Interviewer: The target is a cupin domain-containing protein from Natrinema, and the starting binder is an antibody Fv, a VH paired with a VL.
Target sequence: MTYSVTDPEDLEPVADRPCDLRRLSEAAGLDSVAINRFAAAPGEQLPLAYHYHETQEEAFVVCSGTLRVETPDGEFEVAEGSMFAASPEAPHRAYNPADANDPVSVIAIGAPPVDGDAVPYETGE
Starting VH and VL: VH: QVQLQQSGAELVRPGTSVKVSCKASGYTSNSNVMEWIKQRPGQGLEWIGVILSRLDLTNYNEKFRVKATLTADKSSSTAYMQLSSLTSDDSAVYFCARLRFKYWGQGTLVTVSA VL: DIVMTQAAPSVPVTPGESVSISCRSSKSLDDGEGEIALFWFLQRPGQSPQVLIYRASSRSSGVPDRFSGSGSGTAFTLRISRVEAEDVGVYYCMQGLQPPLTFGSGTRLEIK

Backbone model:
């Protein structure tokens, strides 16, 4: 397929996830990048909990609402229209705070597209 | 071809410190993440912690947070583990591992003897 | 901490036969992306551990297909078919879901 348009609302949400996940790049047949739409209600987080990727670069583009990202360097607020990026081997946790007024909608982009690349990390001293 | 090469066996006295090295080569040198694991004789495996040297981050098993200090020298692709205030309970083989435990060093025997 | 339990400290096997080794976790190892954070290792006498299985059922490269993993949630099994003499050693499960990463106590495979 040379060209396609994929609307996340035409896809079924992936079952048993901590927030609403729609797999855009898979539905579009793209093989060189992973592109997903996440929608997180107040108090929800994006998969995974505090983690890093061994090889994947990851970016979150905020389509609506505000994304909060916890990192070892502190917390980031990522406004609507802005992008958060994480290099490989850089731990982070992306979430929508429980006291938020609105859901956050995010396009997550990962390259290379790898399964099982995420590694759990917890803040230590 | 050895991908992770650890320093040699150590015979040390109680109350001293020891530093174990683990040098990555070949494919494993493309990572900046090193795991460390303890195995006492005839016993199982314990995770000590991990160092992410790209950002100088560590995450320790709380059991080892005072005992072990993980460091790395990126220019030589070498990670280090220092064990302090040694006691007989620290006598063990210590392994480094990389790429989600796909590659392991050969182990370093540390013997703490009065 | 997630406790990993291998109830059998050893299992005997006749060469050429099959054996199963069990592992249980104190918490589900299903992650938030539909993967299972369970590893199996073999440590042969005098050697470093070697990963056999990751994600509960995926064989690491170079591992013979007579090794297979199964299970989800809190219960996991490593199956070894057509056991060979080189399979002798201690088998460990490990959870990779959250730090501290924790291992089972090991199950020794013994040839009868």
């Amino acid at each position: 397929m040379t060209y396609s348009v994929t609307d996340p609302e035409d896809l079924e949400p992936v079952a048993d996830r901590p927030c609403d996940l729609r797999r855009l790049s898979e539905a579009a047949g793209l093989d060189s990048v992973a592109i997903n739409r996440f929608a997180a209600a107040p108090g929800e987080q994006l998969p995974l909990a505090y983690h890093y990727h061994e090889t994947q670069e990851e970016a979150f583009v905020v389509c609506s609402g505000t994304l909060r990202v916890e990192t070892p360097d502190g917390e980031f607020e990522v406004a609507e229209g802005s992008m958060f990026a994480a290099s490989p081997e850089a731990p982070h946790r992306a979430y929508n705070p429980a006291d938020a007024n609105d859901p956050v909608s995010v396009i997550a982009i990962g390259a290379p597209p790898v399964d099982g690349d995420a590694v759990p990390y917890e803040t230590g001293e | 071809q050895v991908q992770l090469q650890q320093s040699g066996a150590e015979l040390v006295r109680p109350g001293t410190s020891v530093k174990v090295s683990c040098k990555a080569s070949g494919y494993t040198s493309n990572s900046n993440v090193m795991e460390w694991i303890k195995q006492r004789p005839g016993q199982g495996l314990e995770w000590i912690g991990v160092i992410l040297s790209r950002l100088d981050l560590t995450n320790y098993n709380e059991k080892f947070r005072v005992k072990a200090t993980l460091t790395a020298d990126k220019s030589s692709s070498t990670a280090y583990m220092q064990l302090s205030s040694l006691t007989s309970d620290d006598s063990a083989v210590y392994f480094c591992a990389r790429l989600r435990f796909k590659y392991w060093g050969q182990g370093t025997l540390v013997t703490v003897s009065a | 901490d997630i406790v990993m339990t291998q109830a059998a400290p050893s299992v005997p096997v006749t060469p050429g036969e099959s054996v199963s080794i069990s592992c249980r976790s104190s918490k589900s190892l299903d992650d938030g992306e539909g993967e299972i954070a369970l590893f199996w290792f073999l440590q042969r006498p005098g050697q470093s551990p070697q990963v056999l299985i990751y994600r509960a059922s995926s064989r690491s490269s170079g591992v013979p297909d007579r090794f297979s993993g199964s299970g989800s949630g809190t219960a996991f099994t490593l199956r070894i078919s057509r056991v060979e003499a080189e399979d002798v050693g201690v088998y460990y499960c490990m959870q990779g879901l959250q730090p501290p990463l924790t291992f089972g106590s090991g199950t020794r495979l013994e040839i009868k």
Where does this antibody sit?

Designer: On a patch built from strands and loops. VH covers most of it: its first two CDRs lie over Y52, P72, S87 to P91 and Y121, and CDR-H3 reaches E54 and V119. VL covers R17, P47, L48, P120 and Y121. So the surface mixes greasy residues and prolines with acids. Residues marked VH or VL are the binder's, unmarked ones are the target's, and numbers simply count along each chain. Structures and outcomes alike are computed, not measured, and real binding may differ.

Interviewer: The first mutant is VH N32L + VL Q98V, in CDR-H1 and CDR-L3. How does it fare?

Designer: Predicted binding is sharply reduced, so the start remains the incumbent. VH N32 hydrogen-bonds E89 through both backbone and side chain, while VL Q98 only grazes P120. The model finds no reliable placement for the mutant. Leucine cannot replace the side-chain hydrogen bond, which probably matters, but the two substitutions are not separated.

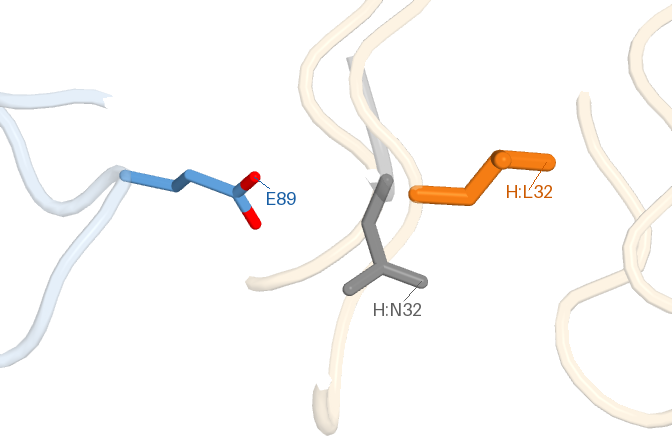
VH N32L, with the old side chain in gray, the new one in orange and the target's E89 in blue. These views use one predicted model apiece and draw its polar contacts as dashes; only those that persist from model to model count as bonds in the text.

Interviewer: Next is VL P99V, in CDR-L3.

Designer: This one is expected to help, and it becomes the incumbent. VL P99 packs against P120 and Y121; V99 keeps both and adds E122. Around it, VH N59 also reaches E122, and the backbone hydrogen bond of VL E33 moves from R17 to R23. VH L52 and VH T58 lose their contacts with Y121. A small greasy side chain still suits this spot, and the wider contact may explain the gain.

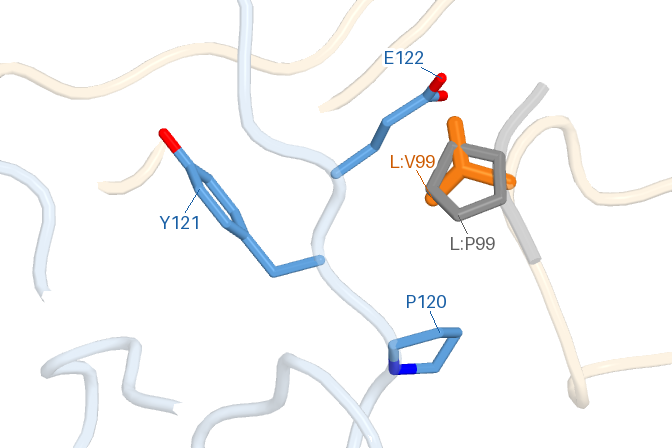
VL P99V beside the target's P120, Y121 and E122.

Interviewer: With V99 in place, what does VL E35D do in CDR-L1?

Designer: Predicted binding is essentially unchanged, and the incumbent stays. VL E35 sits near D115, an unfavorable pairing of like charges. The shorter D35 merely brushes G116. Easing that repulsion could be offset by the lost reach, though the contacts don't settle it.

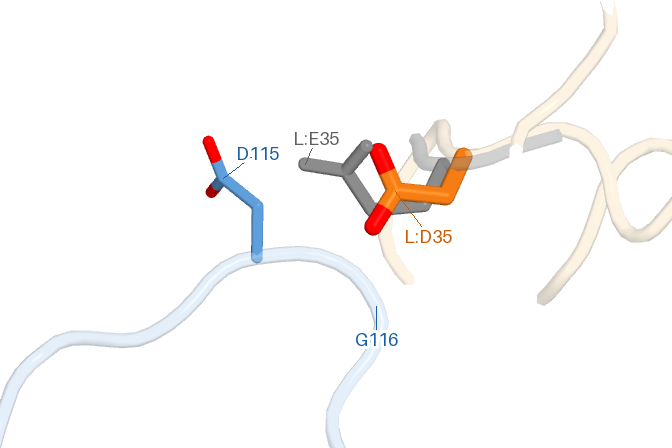
VL E35D near the target's D115 and G116.

Interviewer: And VL G96S, back in CDR-L3?

Designer: No real difference is predicted, so G96 is retained. Glycine and serine alike make only marginal contact with P120. A small polar side chain adds little where there is so little contact to change.

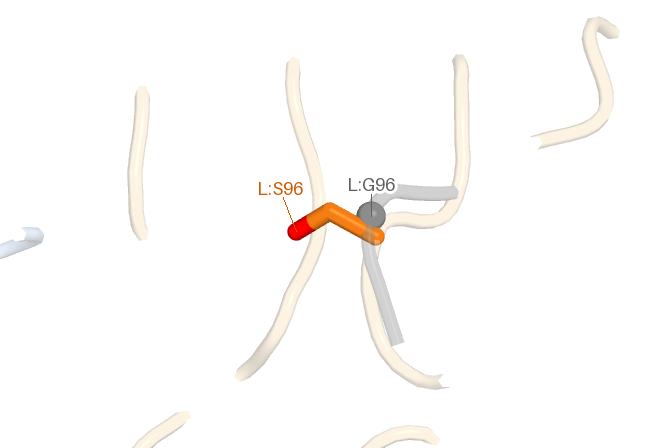
VL G96S, with no target residue close enough to be drawn.

Interviewer: The following mutant pairs VH N59F in CDR-H2 with VL G32Q in CDR-L1.

Designer: It is expected to hurt badly, and the incumbent holds. VH N59 packs on Y121 and E122 and its side chain hydrogen-bonds the backbone of E122; VL G32 offers a backbone hydrogen bond to R17. Neither new residue gets a dependable position. Phenylalanine cannot make asparagine's side-chain hydrogen bond, a likely cost, but glutamine at the glycine may be just as much to blame.

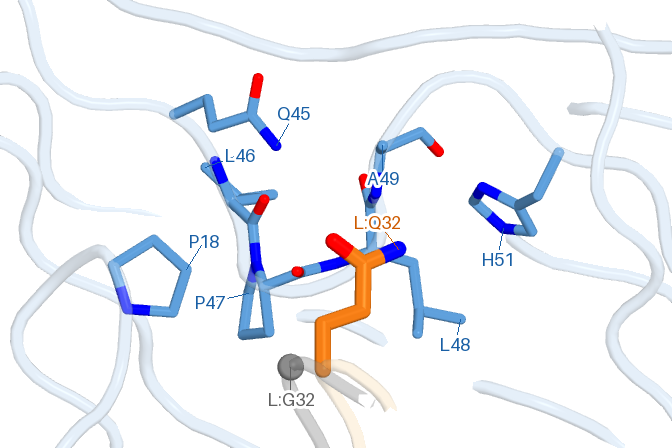
VL G32Q laid onto the earlier design's pose, near the target's P18, Q45, L46, P47, L48, A49 and H51.

Interviewer: What about VH L52Y, a single substitution in CDR-H2?

Designer: Predicted binding falls steeply, and L52 stays. In the incumbent this leucine packs on Y52 and P91. With tyrosine there, the model no longer commits to a binding arrangement. Tyrosine is bulkier and carries a polar hydroxyl, so it probably fits poorly where leucine sits between greasy neighbors.

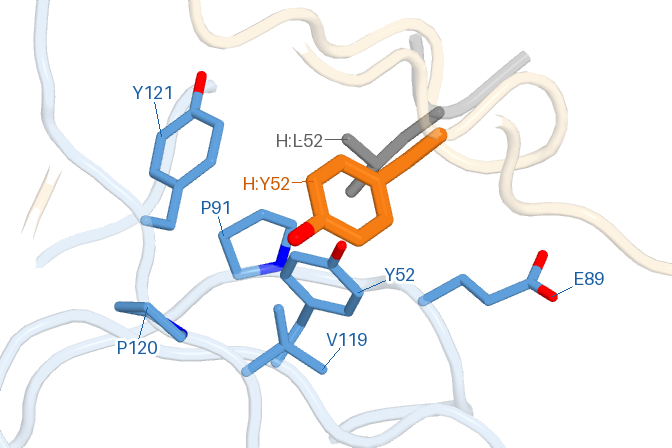
VH L52Y laid onto the earlier design's pose, near the target's Y52, E89, P91, V119, P120 and Y121.

Interviewer: Then VH S31N + VH R100Y, in CDR-H1 and CDR-H3.

Designer: A large loss is predicted; neither substitution is carried forward. VH S31 only skims E89, whereas VH R100 packs on E54 and V119. The mutant's pose is too uncertain to read contacts from. Tyrosine gives up a positive charge beside the acidic E54, which is the likelier problem, though S31N is not ruled out.

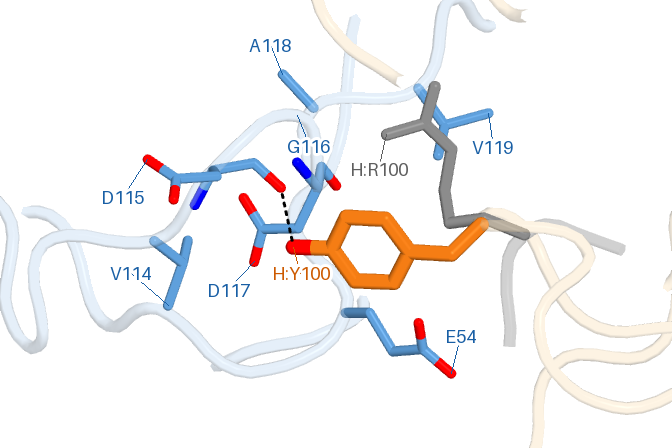
VH R100Y near the target's E54, V114, D115, G116, D117, A118 and V119.

Interviewer: VH R100K keeps the positive charge. Here it comes with VL L97P, in CDR-L3.

Designer: Predicted binding is again much weaker, and the incumbent survives. VH R100 has the same E54 and V119 contacts as before, and VL L97 has slight contact with P120. The mutant gives no trustworthy pose. Proline stiffens a loop and may disturb CDR-L3, but the lysine could share the blame.

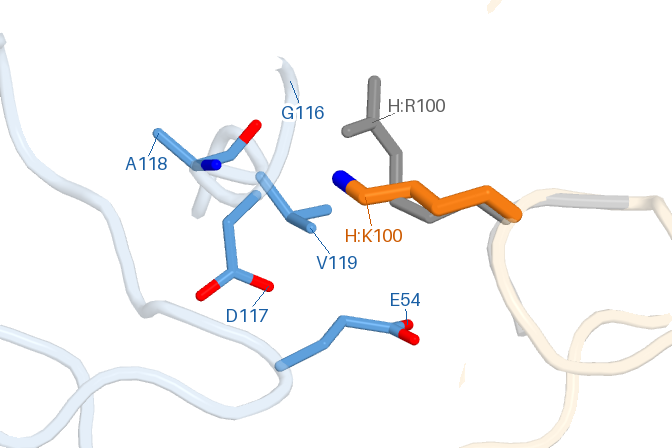
VH R100K laid onto the earlier design's pose, near the target's E54, G116, D117, A118 and V119.

Interviewer: The next mutant combines VL E33M with VL E35D, both in CDR-L1.

Designer: Predicted binding is improved, and both substitutions join the incumbent. VL E33 packs on P47 and L48 with a backbone hydrogen bond to R23. M33 keeps all of that and also reaches L21 and F38. D35 again trades closeness to D115 for a light touch on G116. VH R54 gains a salt bridge with E89. Since E35D alone changed little in this same background, E33M is the probable source: a greasy side chain suits a greasy pocket.

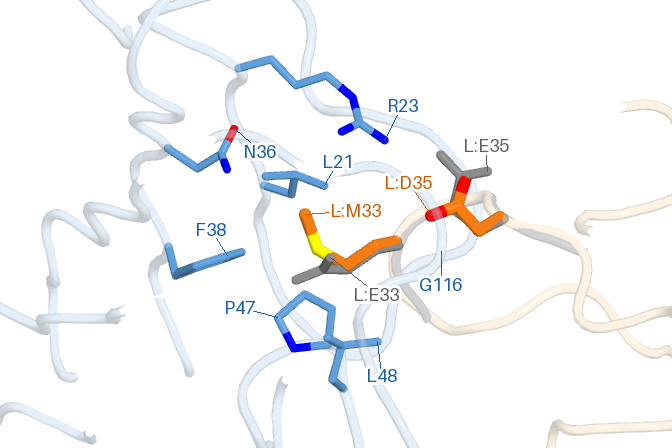
VL E33M + VL E35D near the target's L21, R23, N36, F38, P47, L48 and G116.

Interviewer: Now VH K102E + VL D30L, in CDR-H3 and CDR-L1.

Designer: The pair is expected to help, and it enters the incumbent. Yet none of the four side chains, old or new, holds a steady contact with the target, and the salt bridge from VH R54 to E89 disappears. The contacts don't explain the gain, nor show which substitution brings it.

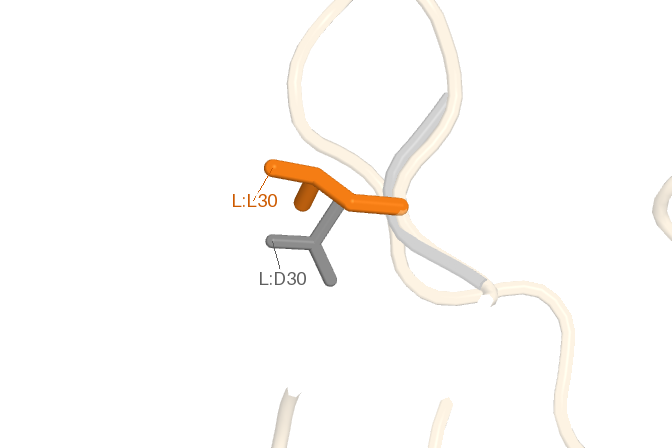
VL D30L, with no target residue close enough to be drawn.

Interviewer: Does VL D35N + VL L97F build on that?

Designer: No: predicted binding drops heavily, so D35 and L97 remain. In this incumbent VL D35 lies near D115; N35 packs on G116 instead. F97 touches P120 as faintly as L97 did. VL R55 gains a hydrogen bond to the backbone of D115, but VH N32 loses its side-chain bond to E89 and VH N59 its packing on E122. Those losses on the VH side may account for the drop, without saying which substitution causes them.

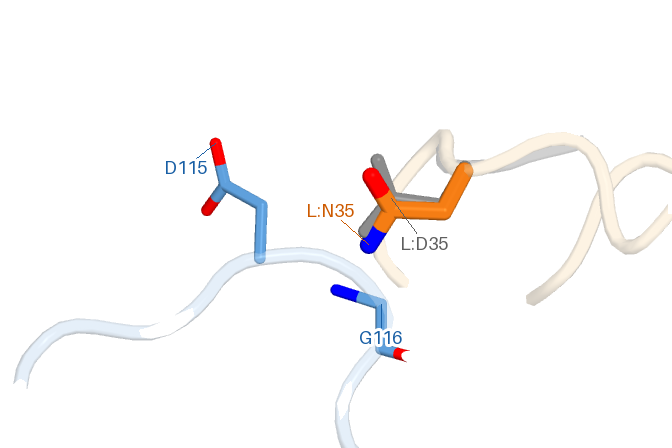
VL D35N near the target's D115 and G116.

Interviewer: VH N59D + VL G32S revisits two earlier positions.

Designer: It is expected to hurt severely, and the incumbent is untouched. D59 keeps every modelled contact of N59: packing on Y121 and E122, and the hydrogen bond to the backbone of E122. S32 packs on P18 but loses the backbone hydrogen bond to R17. A negative charge beside E122 is a plausible penalty, and the lost bond another; the two remain entangled.

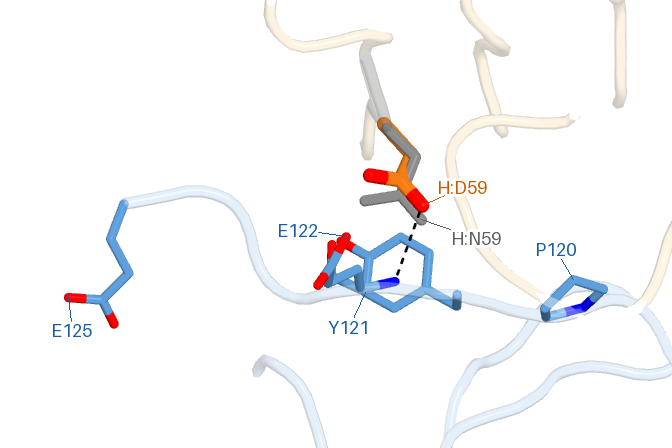
VH N59D near the target's P120, Y121, E122 and E125.

Interviewer: VH R100K returns, this time with VL D35E.

Designer: Predicted binding is reduced, plainly but less drastically than in the previous mutant, and R100 and D35 stay. K100 still packs on E54 but loses V119. E35 remains near D115, like charge facing like charge, just as D35 does. The lost V119 contact makes the lysine the stronger suspect, not a proven one.

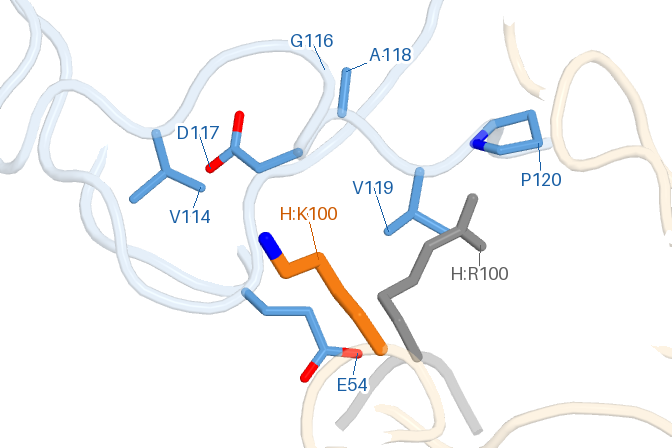
VH R100K near the target's E54, V114, G116, D117, A118, V119 and P120.

Interviewer: How about VH S31I + VL D35I?

Designer: A steep fall is predicted, and the incumbent stands. VH S31 grazes E54 and E89, and VL D35 sits by D115; neither isoleucine keeps a steady contact. VH N32 loses its backbone hydrogen bond to E89, and VL R55 swaps its salt bridge with D115 for a hydrogen bond to that residue's backbone. VH R100 gains a backbone hydrogen bond to E54, which evidently doesn't compensate. Greasy side chains probably gain little beside these acids.

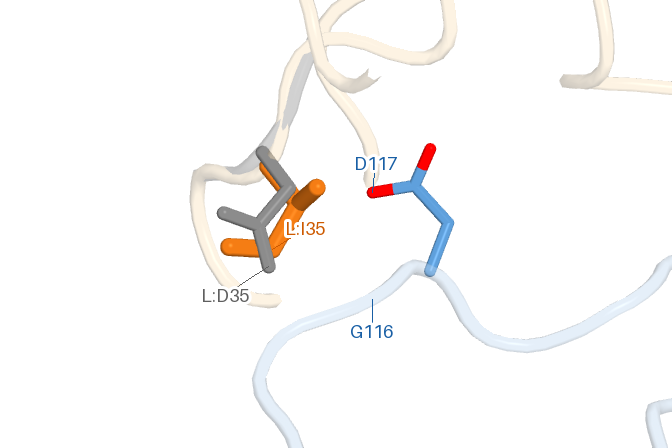
VL D35I near the target's G116 and D117.

Interviewer: VH L99I is a gentler change, in CDR-H3.

Designer: Predicted binding is about level, so L99 is kept. Leucine and isoleucine are similar in size and greasiness, and each makes only fleeting contact with E54.

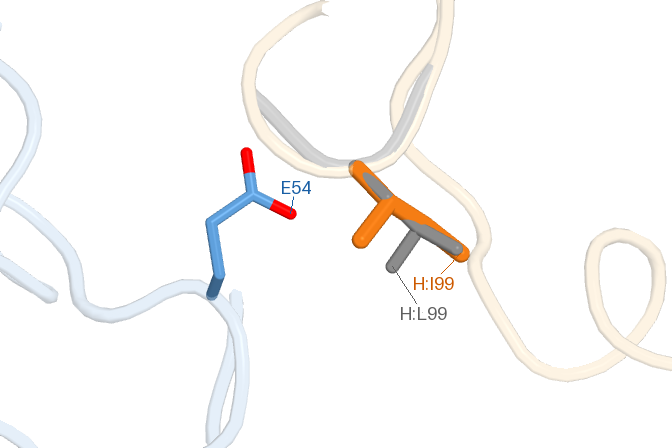
VH L99I near the target's E54.

Interviewer: And VH L52G, at a position already tried with tyrosine?

Designer: It is expected to hurt greatly, and the leucine stays. G52 loses the packing on Y52 and P91 and just brushes E89. Nearby, VH V33 leaves Y52 for E54, VH L57 loses P72 and VL V99 loses Y121. New backbone hydrogen bonds from VH S53 and VH R54 to E89 don't make up for it. Glycine has no side chain to fill the greasy space.

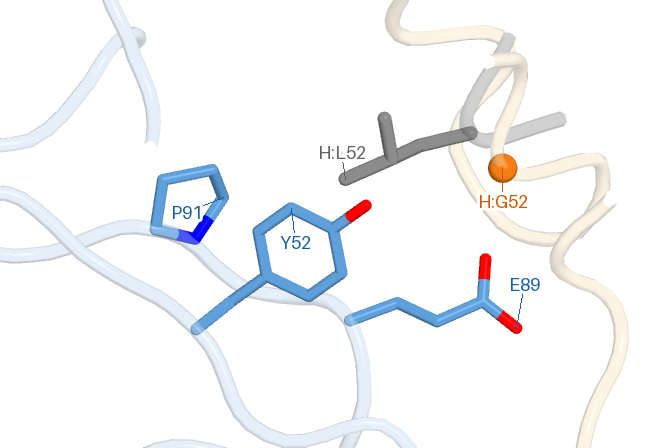
VH L52G near the target's Y52, E89 and P91.

Interviewer: What of VL G96E + VL L101D, both in CDR-L3?

Designer: Predicted binding is reduced, and the incumbent is kept. E96 packs on V119 and P120, where G96 scarcely reached P120, while D101 loses the slight P120 contact of L101. VH R100 also gains a hydrogen bond to the backbone of G116. More contacts, then, but a weaker prediction, perhaps because two acids are added near a greasy edge.

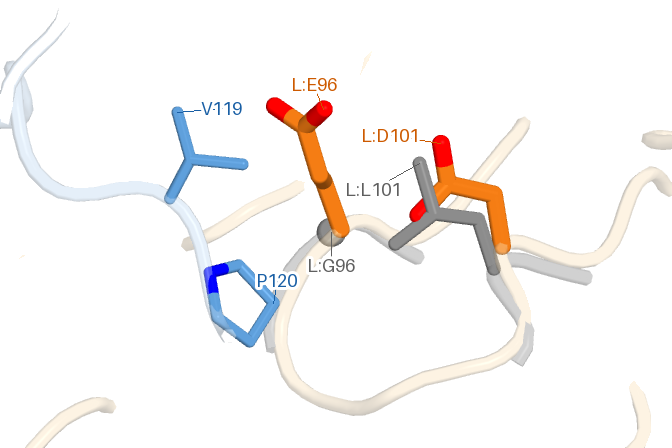
VL G96E + VL L101D near the target's V119 and P120.

Interviewer: Which design stands at the end?

Designer: The incumbent carrying VH K102E with VL D30L, E33M, E35D and P99V. Its predicted binding is far better than the start's, and its modelled interface is moderately confident.
Final VH and VL: VH: QVQLQQSGAELVRPGTSVKVSCKASGYTSNSNVMEWIKQRPGQGLEWIGVILSRLDLTNYNEKFRVKATLTADKSSSTAYMQLSSLTSDDSAVYFCARLRFEYWGQGTLVTVSA VL: DIVMTQAAPSVPVTPGESVSISCRSSKSLLDGMGDIALFWFLQRPGQSPQVLIYRASSRSSGVPDRFSGSGSGTAFTLRISRVEAEDVGVYYCMQGLQVPLTFGSGTRLEIK

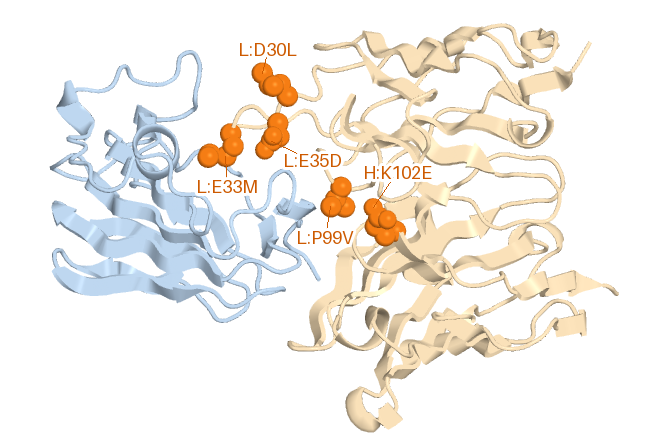
The whole final complex, target pale blue and binder pale orange, with the side chains that differ from the start as orange spheres.

Interviewer: So what does this target want from a binder?

Designer: The predictions favor greasy side chains of the right size over its greasy patches. The clearest case is VH 52, where leucine packs on Y52 and P91, and both tyrosine and glycine fail alone. At VL 99, valine beats proline against P120 and Y121. At VL 33, methionine over L21, F38, P47 and L48 looks better than glutamate.

Around the acids, they favor hydrogen-bonding or positive side chains: asparagine at VH 32 for E89, asparagine at VH 59 for the backbone of E122, and arginine at VH 100 beside E54 and V119. Every replacement tried at these three does worse, but always with a partner, so the lessons are probable rather than proven. The same caution covers keeping glycine at VL 32.

VL 35 tolerates glutamate or aspartate; asparagine and isoleucine appear only in losing pairs. VL G96S and VH L99I change little, so such edge positions offer little to gain. What to avoid, on these predictions, is a poorly fitting side chain at VH 52, and probably added negative charge near E122 or the V119 and P120 edge. The benefit of VH K102E + VL D30L remains unexplained, so it is a result to note, not a rule to copy.